Side-chain substitutions in a minibinder against a bacterial nucleotidyltransferase domain

The target is a bacterial protein containing a polymerase beta nucleotidyltransferase domain. The site is largely helical, combining a long helix near the C-terminus with a shorter one and its neighbouring loop, and it mixes hydrophobic and charged side chains. All structures and outcomes here come from a prediction model, and no binding has been measured experimentally.

Target sequence: MKNGIENRNILLKALKEVMEGEEGVLFAYLYGSYAYGVVHSESDIDVAVYLDPSDMKEYLKKEKKILSALIDKIHTDRIDLRILNVLPLLLQHHVLKEGIPILIKDEQGRIDFETRVMNRFFELKPYLDEYREMLFLRIKAGI

Starting binder sequence: DLEELLKEAIDRVFLNEELSEIFEEALEVFREAKKSGESPSPSNSPAFRKFMSEAAEEILEAMKEVAGDDDEDLFKVLERFLEELEKQ

Folding the sequences together gives this model.
Amino acid sequence: MKNGIENRNILLKALKEVMEGEEGVLFAYLYGSYAYGVVHSESDIDVAVYLDPSDMKEYLKKEKKILSALIDKIHTDRIDLRILNVLPLLLQHHVLKEGIPILIKDEQGRIDFETRVMNRFFELKPYLDEYREMLFLRIKAGI
Amino acid sequence: DLEELLKEAIDRVFLNEELSEIFEEALEVFREAKKSGESPSPSNSPAFRKFMSEAAEEILEAMKEVAGDDDEDLFKVLERFLEELEKQ
Repeated sequence: MKNGIENRNILLKALKEVMEGEEGVLFAYLYGSYAYGVVHSESDIDVAVYLDPSDMKEYLKKEKKILSALIDKIHTDRIDLRILNVLPLLLQHHVLKEGIPILIKDEQGRIDFETRVMNRFFELKPYLDEYREMLFLRIKAGI
Repeated sequence: DLEELLKEAIDRVFLNEELSEIFEEALEVFREAKKSGESPSPSNSPAFRKFMSEAAEEILEAMKEVAGDDDEDLFKVLERFLEELEKQ
């Protein structure tokens, strides 16, 4: 293993430099295998950005711009960039729980967002647990 | 350990963006049924069956990723899992 933590820190620095240069990025996270797992040659770099609230047209415009800047900086197109503002709740929760901060320009905004996500997640958790159990039992019965 | 592989595969389904959207829609249908005085359960829910049907390939892919290529017994399990879901 060639210093997975050291390589992750080099990646985080490159990501931060790109995010600092992009207007409207309030905070961003690295998640997925590059944050916690074993990285292999087919792994994508999973990045989530939280933008100044706007409409979907503006989000898509900024997503394309940020992705292009990331590809130019890192020299790979194996990047999965997501707009945290509009992700499904379970993915928002996953990113906040497991992600490593790349950049935080708006700390109060981050705290407000995280609080809102956690409150909504805890409302859903009993139903999520029930669905997971039913999925497991149904699949196990078919095996 | 087949049960742990299956649990990991199920957890990965809930991280897929499209499947998470379908799940959240199914959950809202379930909530509305409870509000109207129905006695819904996930096992009897058409929304649950839709979620399972659309999740089958993602679950299979997740199990393959977790198990790696070296376990033929697991591949038999994955094939049976997919067949069972398609019967639903």

The binder has 88 residues and four helices. Each step makes substitutions in the binder and is compared with the baseline, the best design up to that point.

The first step puts arginine in place of Ser20 and leucine in place of Val77, and ranks far lower. In the baseline, Ser20 on helix 2 rests against target Pro88, and Val77 on helix 4 against target Ile143. Both replacements are larger and may crowd these contacts, but the model cannot place the variant reliably.

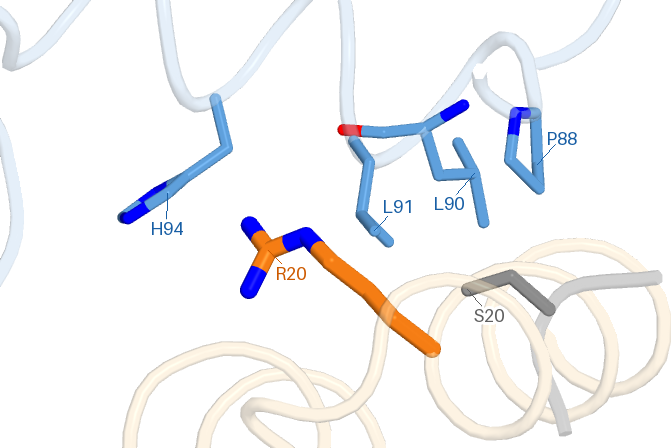
Arginine in place of Ser20, overlaid on the earlier pose near target Pro88 and Leu91, with the old side chain gray, the new orange and target residues blue. The close-ups each come from a single predicted structure, whose polar contacts are dashed; only those that persist from model to model count as bonds in the text.

With histidine in place of Glu3, valine in place of Lys7 and tryptophan in place of Glu24, the design ranks far worse. On helix 1, Glu3 and Lys7 flank target Phe136, and Glu3 pairs with target Lys140. Glu24 hydrogen-bonds to the backbone of target Leu89, a role tryptophan is poorly suited to. The new binding geometry is uncertain.

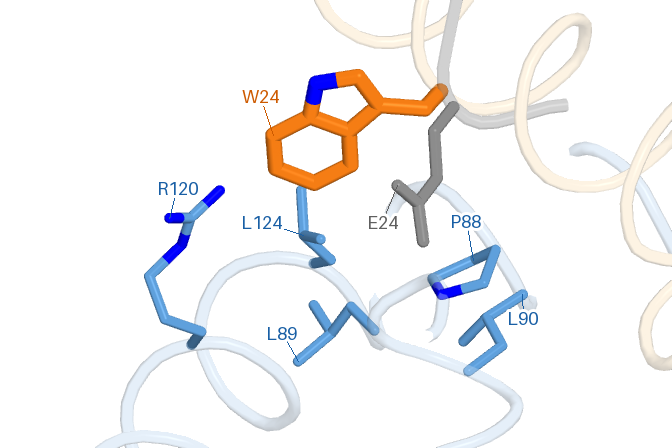
Tryptophan in place of Glu24, with target Pro88, Leu89 and Leu90.

Aspartate in place of Glu17, arginine in place of Leu27 and lysine in place of Arg80 together rank lower. Glu17 forms a salt bridge with target Arg82, while Arg80 only grazes the target's C-terminus. Leu27 lies against target Leu124 and Tyr127, where a charge would probably be costly, though no dependable pose emerges to show this.

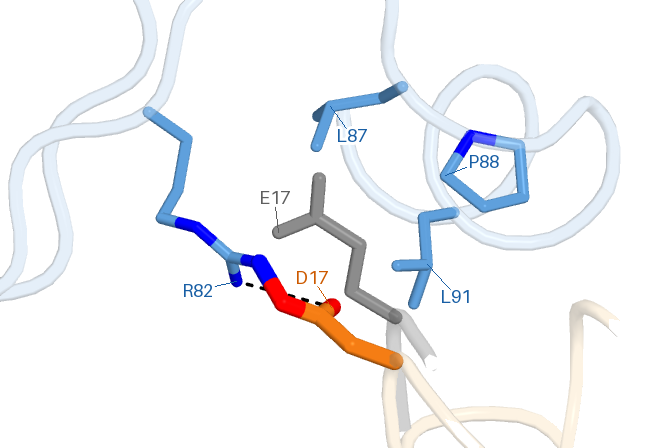
Aspartate in place of Glu17, with target Arg82, Leu87 and Pro88.

The next step, threonine in place of Leu2 and isoleucine in place of Gln88, ranks worse. Leu2 only brushes target Ile143, whereas the binder's terminal Gln88 hydrogen-bonds to target Arg138. Isoleucine has no polar side-chain group to offer, and the complex is no longer confidently predicted.

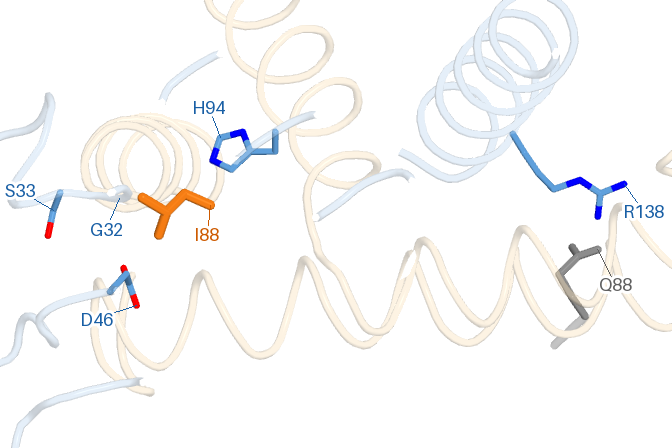
Isoleucine in place of Gln88, overlaid on the earlier pose, with target His94 and Arg138.

A variant with phenylalanine in place of Glu24 and glutamate in place of Gln88 ranks lower. Glutamate could in principle pair with target Arg138, but phenylalanine cannot accept the backbone hydrogen bond from target Leu89. That loss is a plausible cause, although the pose is too uncertain to tell.

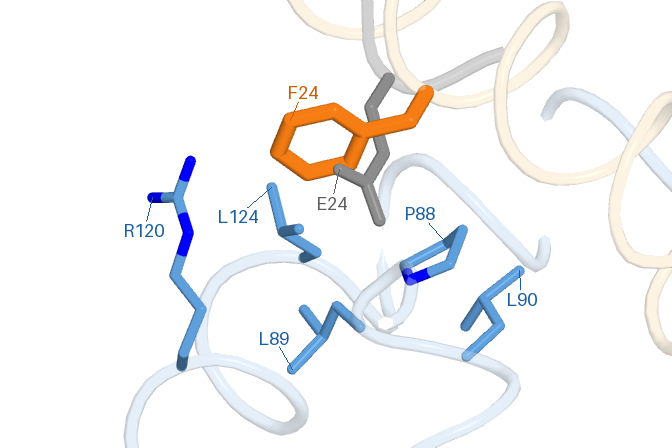
Phenylalanine in place of Glu24, with target Pro88, Leu89 and Leu90.

Phenylalanine in place of Asn16, combined with isoleucine in place of Ser20, ranks worse. Asn16 sits in a loop just within reach of target Leu91, and Ser20 meets target Pro88. The model finds no convincing placement, which suggests that this corner, though hydrophobic, may lack room for added bulk.

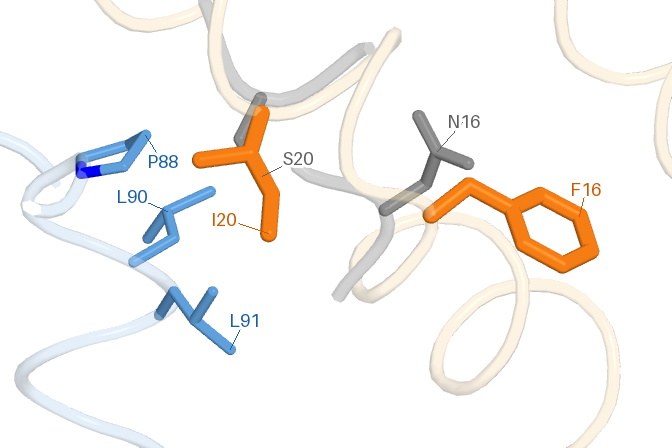
Isoleucine in place of Ser20 and phenylalanine in place of Asn16, with target Pro88, Leu90 and Leu91.

Given valine in place of Leu6 and aspartate in place of Glu17, the binder ranks lower. Leu6 lies on target Phe136 and Ile139, and Glu17 on target Pro88 and Leu91. Both substitutions keep the chemistry but shorten the side chain, so lost reach may explain the poorly defined complex.

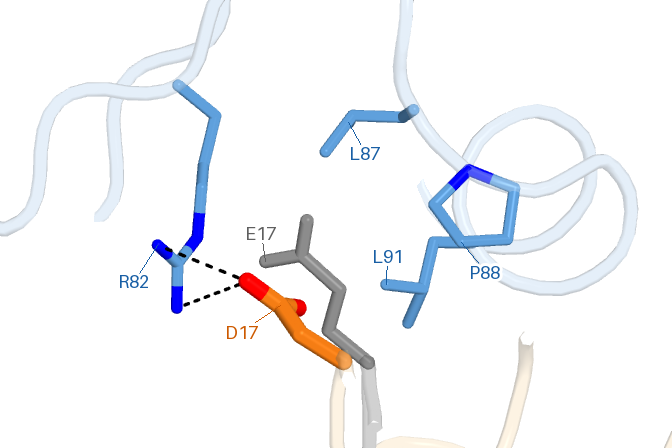
Aspartate in place of Glu17, with target Arg82, Pro88 and Leu91.

Lysine in place of Ser20, valine in place of Ile59 and proline in place of Gln88 rank far worse, without a trustworthy pose. Ile59, on helix 3, hardly reaches target Ile139. The other substitutions put a long side chain beside target Pro88 and remove the group that bonds to target Arg138, and either could matter.

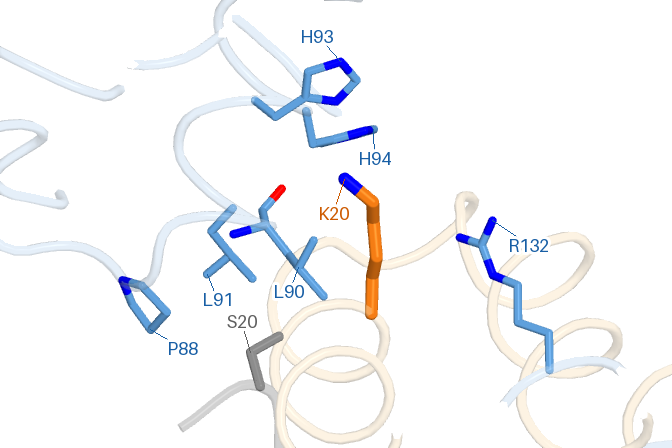
Lysine in place of Ser20, overlaid on the earlier pose, with target Pro88, Leu90 and Leu91.

The step with tyrosine in place of Leu6 and leucine in place of Phe14 ranks higher and becomes the baseline. Tyr6 keeps target Phe136 and Ile139 and adds Leu135. Phe14 lay against target Leu90, Leu128 and Arg132, whereas Leu14 only skims Leu90. Meanwhile binder Glu24 gains target Leu90 and binder Leu27 gains target Leu128, so the smaller residue may let helix 2 settle closer.

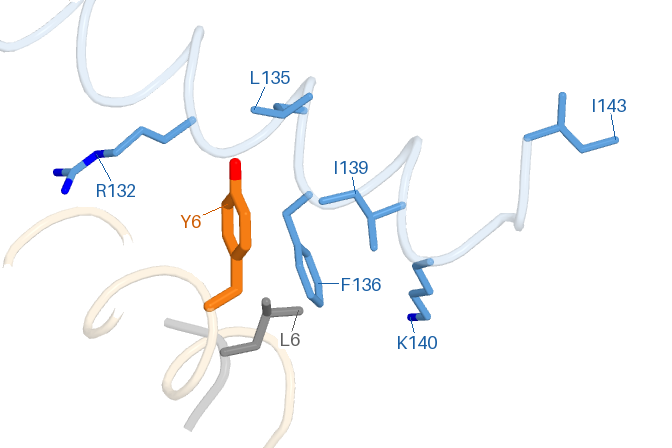
Tyrosine in place of Leu6, with target Leu135, Phe136 and Ile139.

Arginine in place of Glu21 and alanine in place of Val77 rank better, and both are carried forward. Arg21 still lies on target Pro88 and also donates a hydrogen bond to the backbone of target Val86, which a glutamate carboxylate cannot do. Val77 in this baseline only grazes target Ile139, while Ala77 sits against target Ile143. Either could supply the gain.

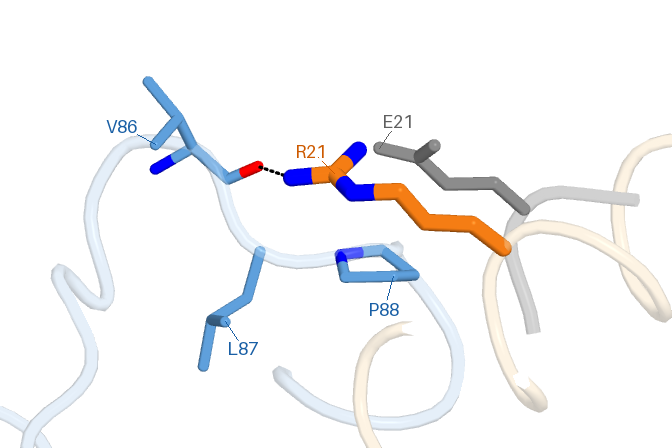
Arginine in place of Glu21, with target Val86, Leu87 and Pro88.

With threonine in place of Ser20 and serine in place of Leu27, the design ranks far lower. Thr20 extends beyond target Pro88 to Leu90 and Leu91. Leu27, however, covered target Leu124, Tyr127, Leu128 and Tyr131, and serine keeps only Leu128. Uncovering this hydrophobic patch is the likelier cause.

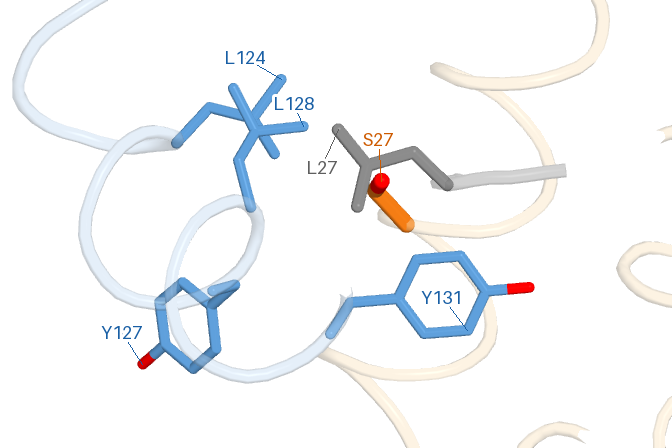
Serine in place of Leu27, with target Leu124, Tyr127, Leu128 and Tyr131.

Histidine in place of Arg31 and threonine in place of Pro42 rank worse. Binder His31 preserves the contact with target Tyr127. Pro42, in a loop, meets target Tyr131 and Met134, but threonine holds only Met134, and binder Leu27 loses target Leu124. Proline's rigid ring may both shape the loop and suit the aromatic surface.

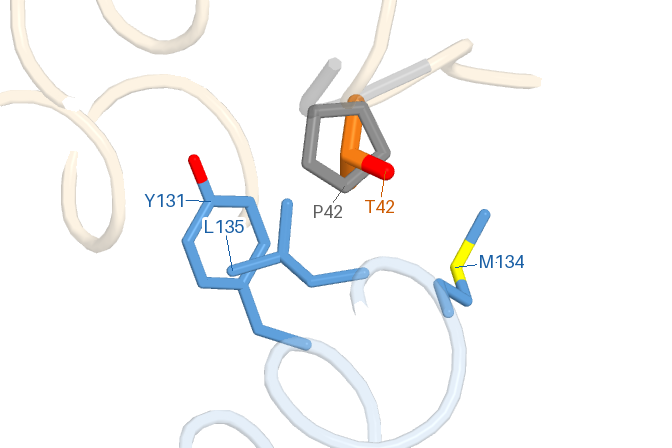
Threonine in place of Pro42, with target Tyr131 and Met134.

A step combining valine in place of Phe23, leucine in place of Glu24 and tryptophan in place of Leu78 ranks lower. Phe23 spans target Leu90, Leu128 and Tyr131, while valine scarcely reaches Leu90. Leu24 keeps its neighbours but forfeits the backbone hydrogen bonds to target Leu89 and Leu90. Trp78 makes firmer contact with target Ile139, apparently too little to compensate.

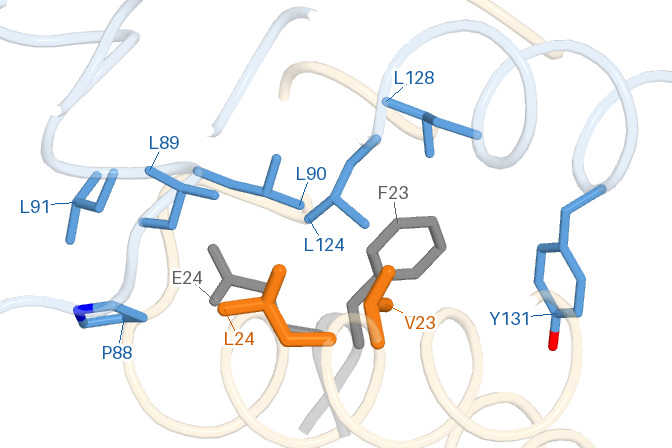
Leucine in place of Glu24 and valine in place of Phe23, with target Leu89, Leu90, Leu128 and Tyr131.

Glutamate in place of Leu14, aspartate in place of Glu24 and methionine in place of Lys34 rank far worse, and the placement becomes unreliable. Glu14 brings a charge near target Leu90 and Leu91, Asp24 may be too short to reach the target backbone, and Met34 cannot keep lysine's salt bridge with target Glu130.

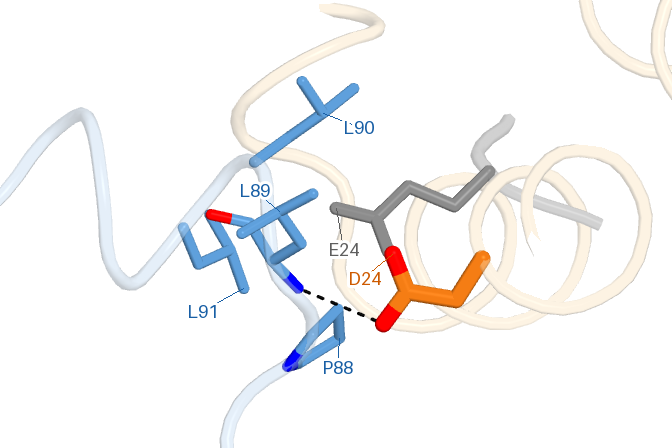
Aspartate in place of Glu24, with target Pro88, Leu89 and Leu90.

With glutamine in place of Leu15 and leucine in place of Glu17, the design ranks about level, and the baseline stays. Gln15 retains target His94. Leu17 still touches target Arg82 and Pro88 without the salt bridge, and binder Arg21 loses its bond to target Val86. Neither polar link seems essential here, and the aspartate variants may have lacked reach for packing.

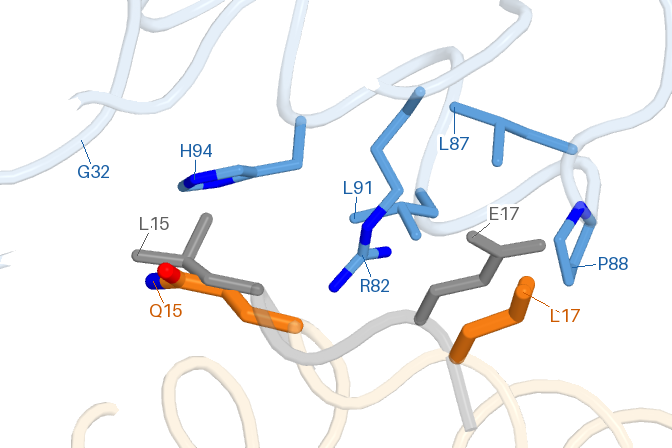
Leucine in place of Glu17 and glutamine in place of Leu15, with target Arg82, Pro88 and His94.

Arginine in place of Glu3, leucine in place of Tyr6 and isoleucine in place of Phe81 rank far higher, giving a new baseline. Glu3 sat near the like charge of target Glu133, and Arg3 turns that repulsion into a salt bridge while staying on target Phe136. Leu6 keeps tyrosine's partners, and Ile81 stays on target Arg138 and Ile139. The charge reversal is the clearest explanation, though it is not tested alone. Leucine's return also suggests that the earlier gain owed something to Leu14.

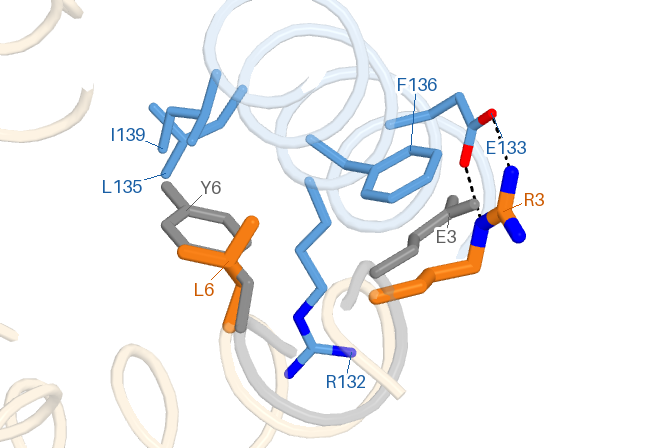
Leucine in place of Tyr6 and arginine in place of Glu3, with target Glu133, Leu135, Phe136 and Ile139.

The variant with methionine in place of Arg3 and tryptophan in place of Phe51 ranks far lower. Met3 lies along target Arg132, Glu133 and Phe136 but cannot form the salt bridge. Position 51 stays marginal to target Tyr131. The lost charge pair is a likely cause, though tryptophan might also disturb the binder's own packing.

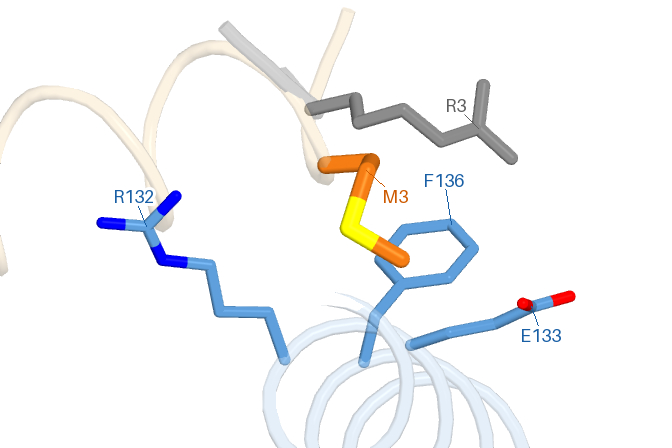
Methionine in place of Arg3, with target Arg132, Glu133 and Phe136.

Phenylalanine in place of Leu14, valine in place of Arg21 and alanine in place of Leu85 rank far worse. Phe14 regains target Leu90 and Leu128, but Val21 loses the bond to target Val86, and Ala85 gives up target Met134. Binder Ser43 also loses its hydrogen bond to target Arg138. The added packing at position 14 does not appear to offset these losses.

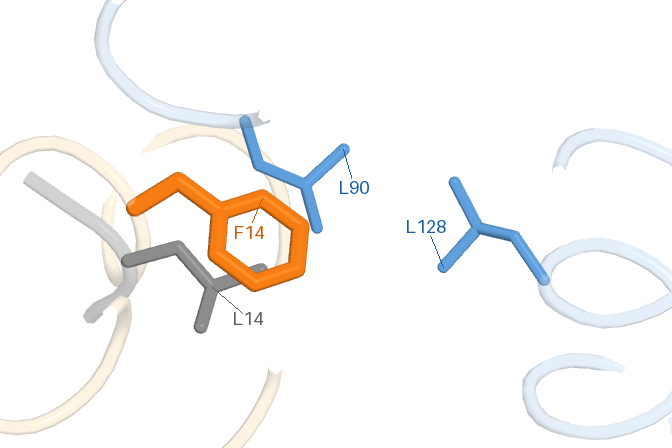
Phenylalanine in place of Leu14, with target Leu90 and Leu128.

With asparagine in place of Arg3, phenylalanine in place of Leu27 and asparagine in place of Ser43, the binder ranks far lower. Asn3 keeps target Phe136 but not the salt bridge, and Asn43 touches target Arg138 without serine's hydrogen bond. Phe27 adds target Tyr131 to leucine's partners, so the missing polar interactions offer the readier explanation.

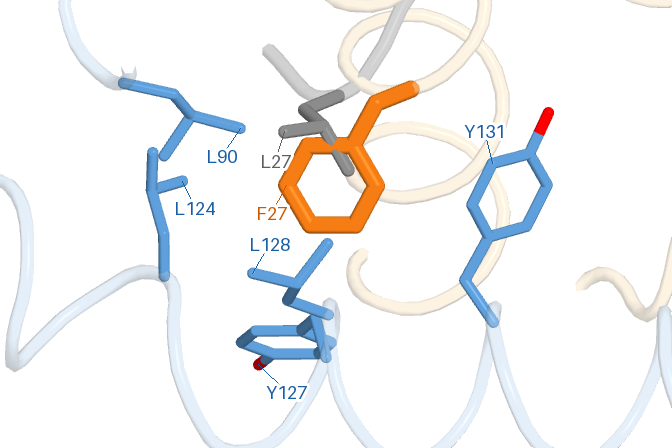
Phenylalanine in place of Leu27, with target Leu124, Tyr127, Leu128 and Tyr131.

The best design overall carries Arg3, Leu14, Arg21, Ala77 and Ile81, with the original Leu6 restored. It ranks far higher than the starting binder, and its interface is predicted with confidence.

Final binder sequence: DLRELLKEAIDRVLLNEELSRIFEEALEVFREAKKSGESPSPSNSPAFRKFMSEAAEEILEAMKEVAGDDDEDLFKALERILEELEKQ

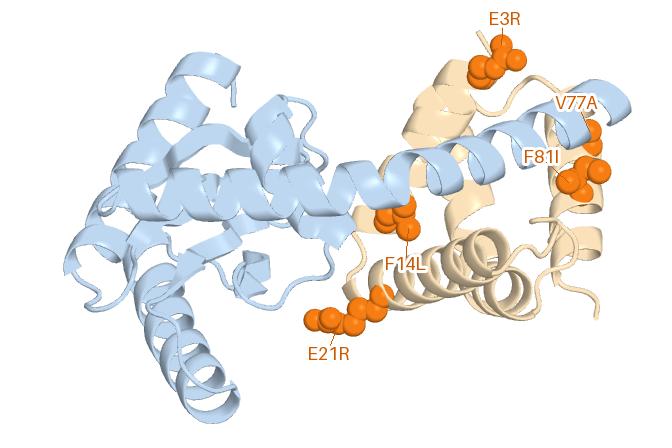
The final complex, with the target pale blue, the binder pale orange and side chains that differ from the start as orange spheres.

Because the substitutions come in groups, preferences at single positions remain inferences. The predictions favor hydrophobic cover along the target's long helix: phenylalanine at binder position 23 and leucine at 27 over target Leu124, Tyr127, Leu128 and Tyr131, proline at 42 beside target Tyr131 and Met134, and leucine or tyrosine at 6 over target Leu135, Phe136 and Ile139. Around this core they favor matched polar partners, with binder Arg3 facing target Glu133, binder Lys34 facing target Glu130, and binder Ser43 bonding to target Arg138.

Near target Pro88, the predictions favor glutamate at binder position 24 for the backbone of target Leu89, a small serine at 20 and arginine at 21, while 17 tolerates glutamate or leucine. Moderate size appears sufficient elsewhere, with leucine at 14, alanine at 77 and isoleucine at 81. They argue against enlarging position 20, replacing Glu24, shrinking 23, putting a polar residue at 27 or a charge at 14, and giving up the positive charge at 3.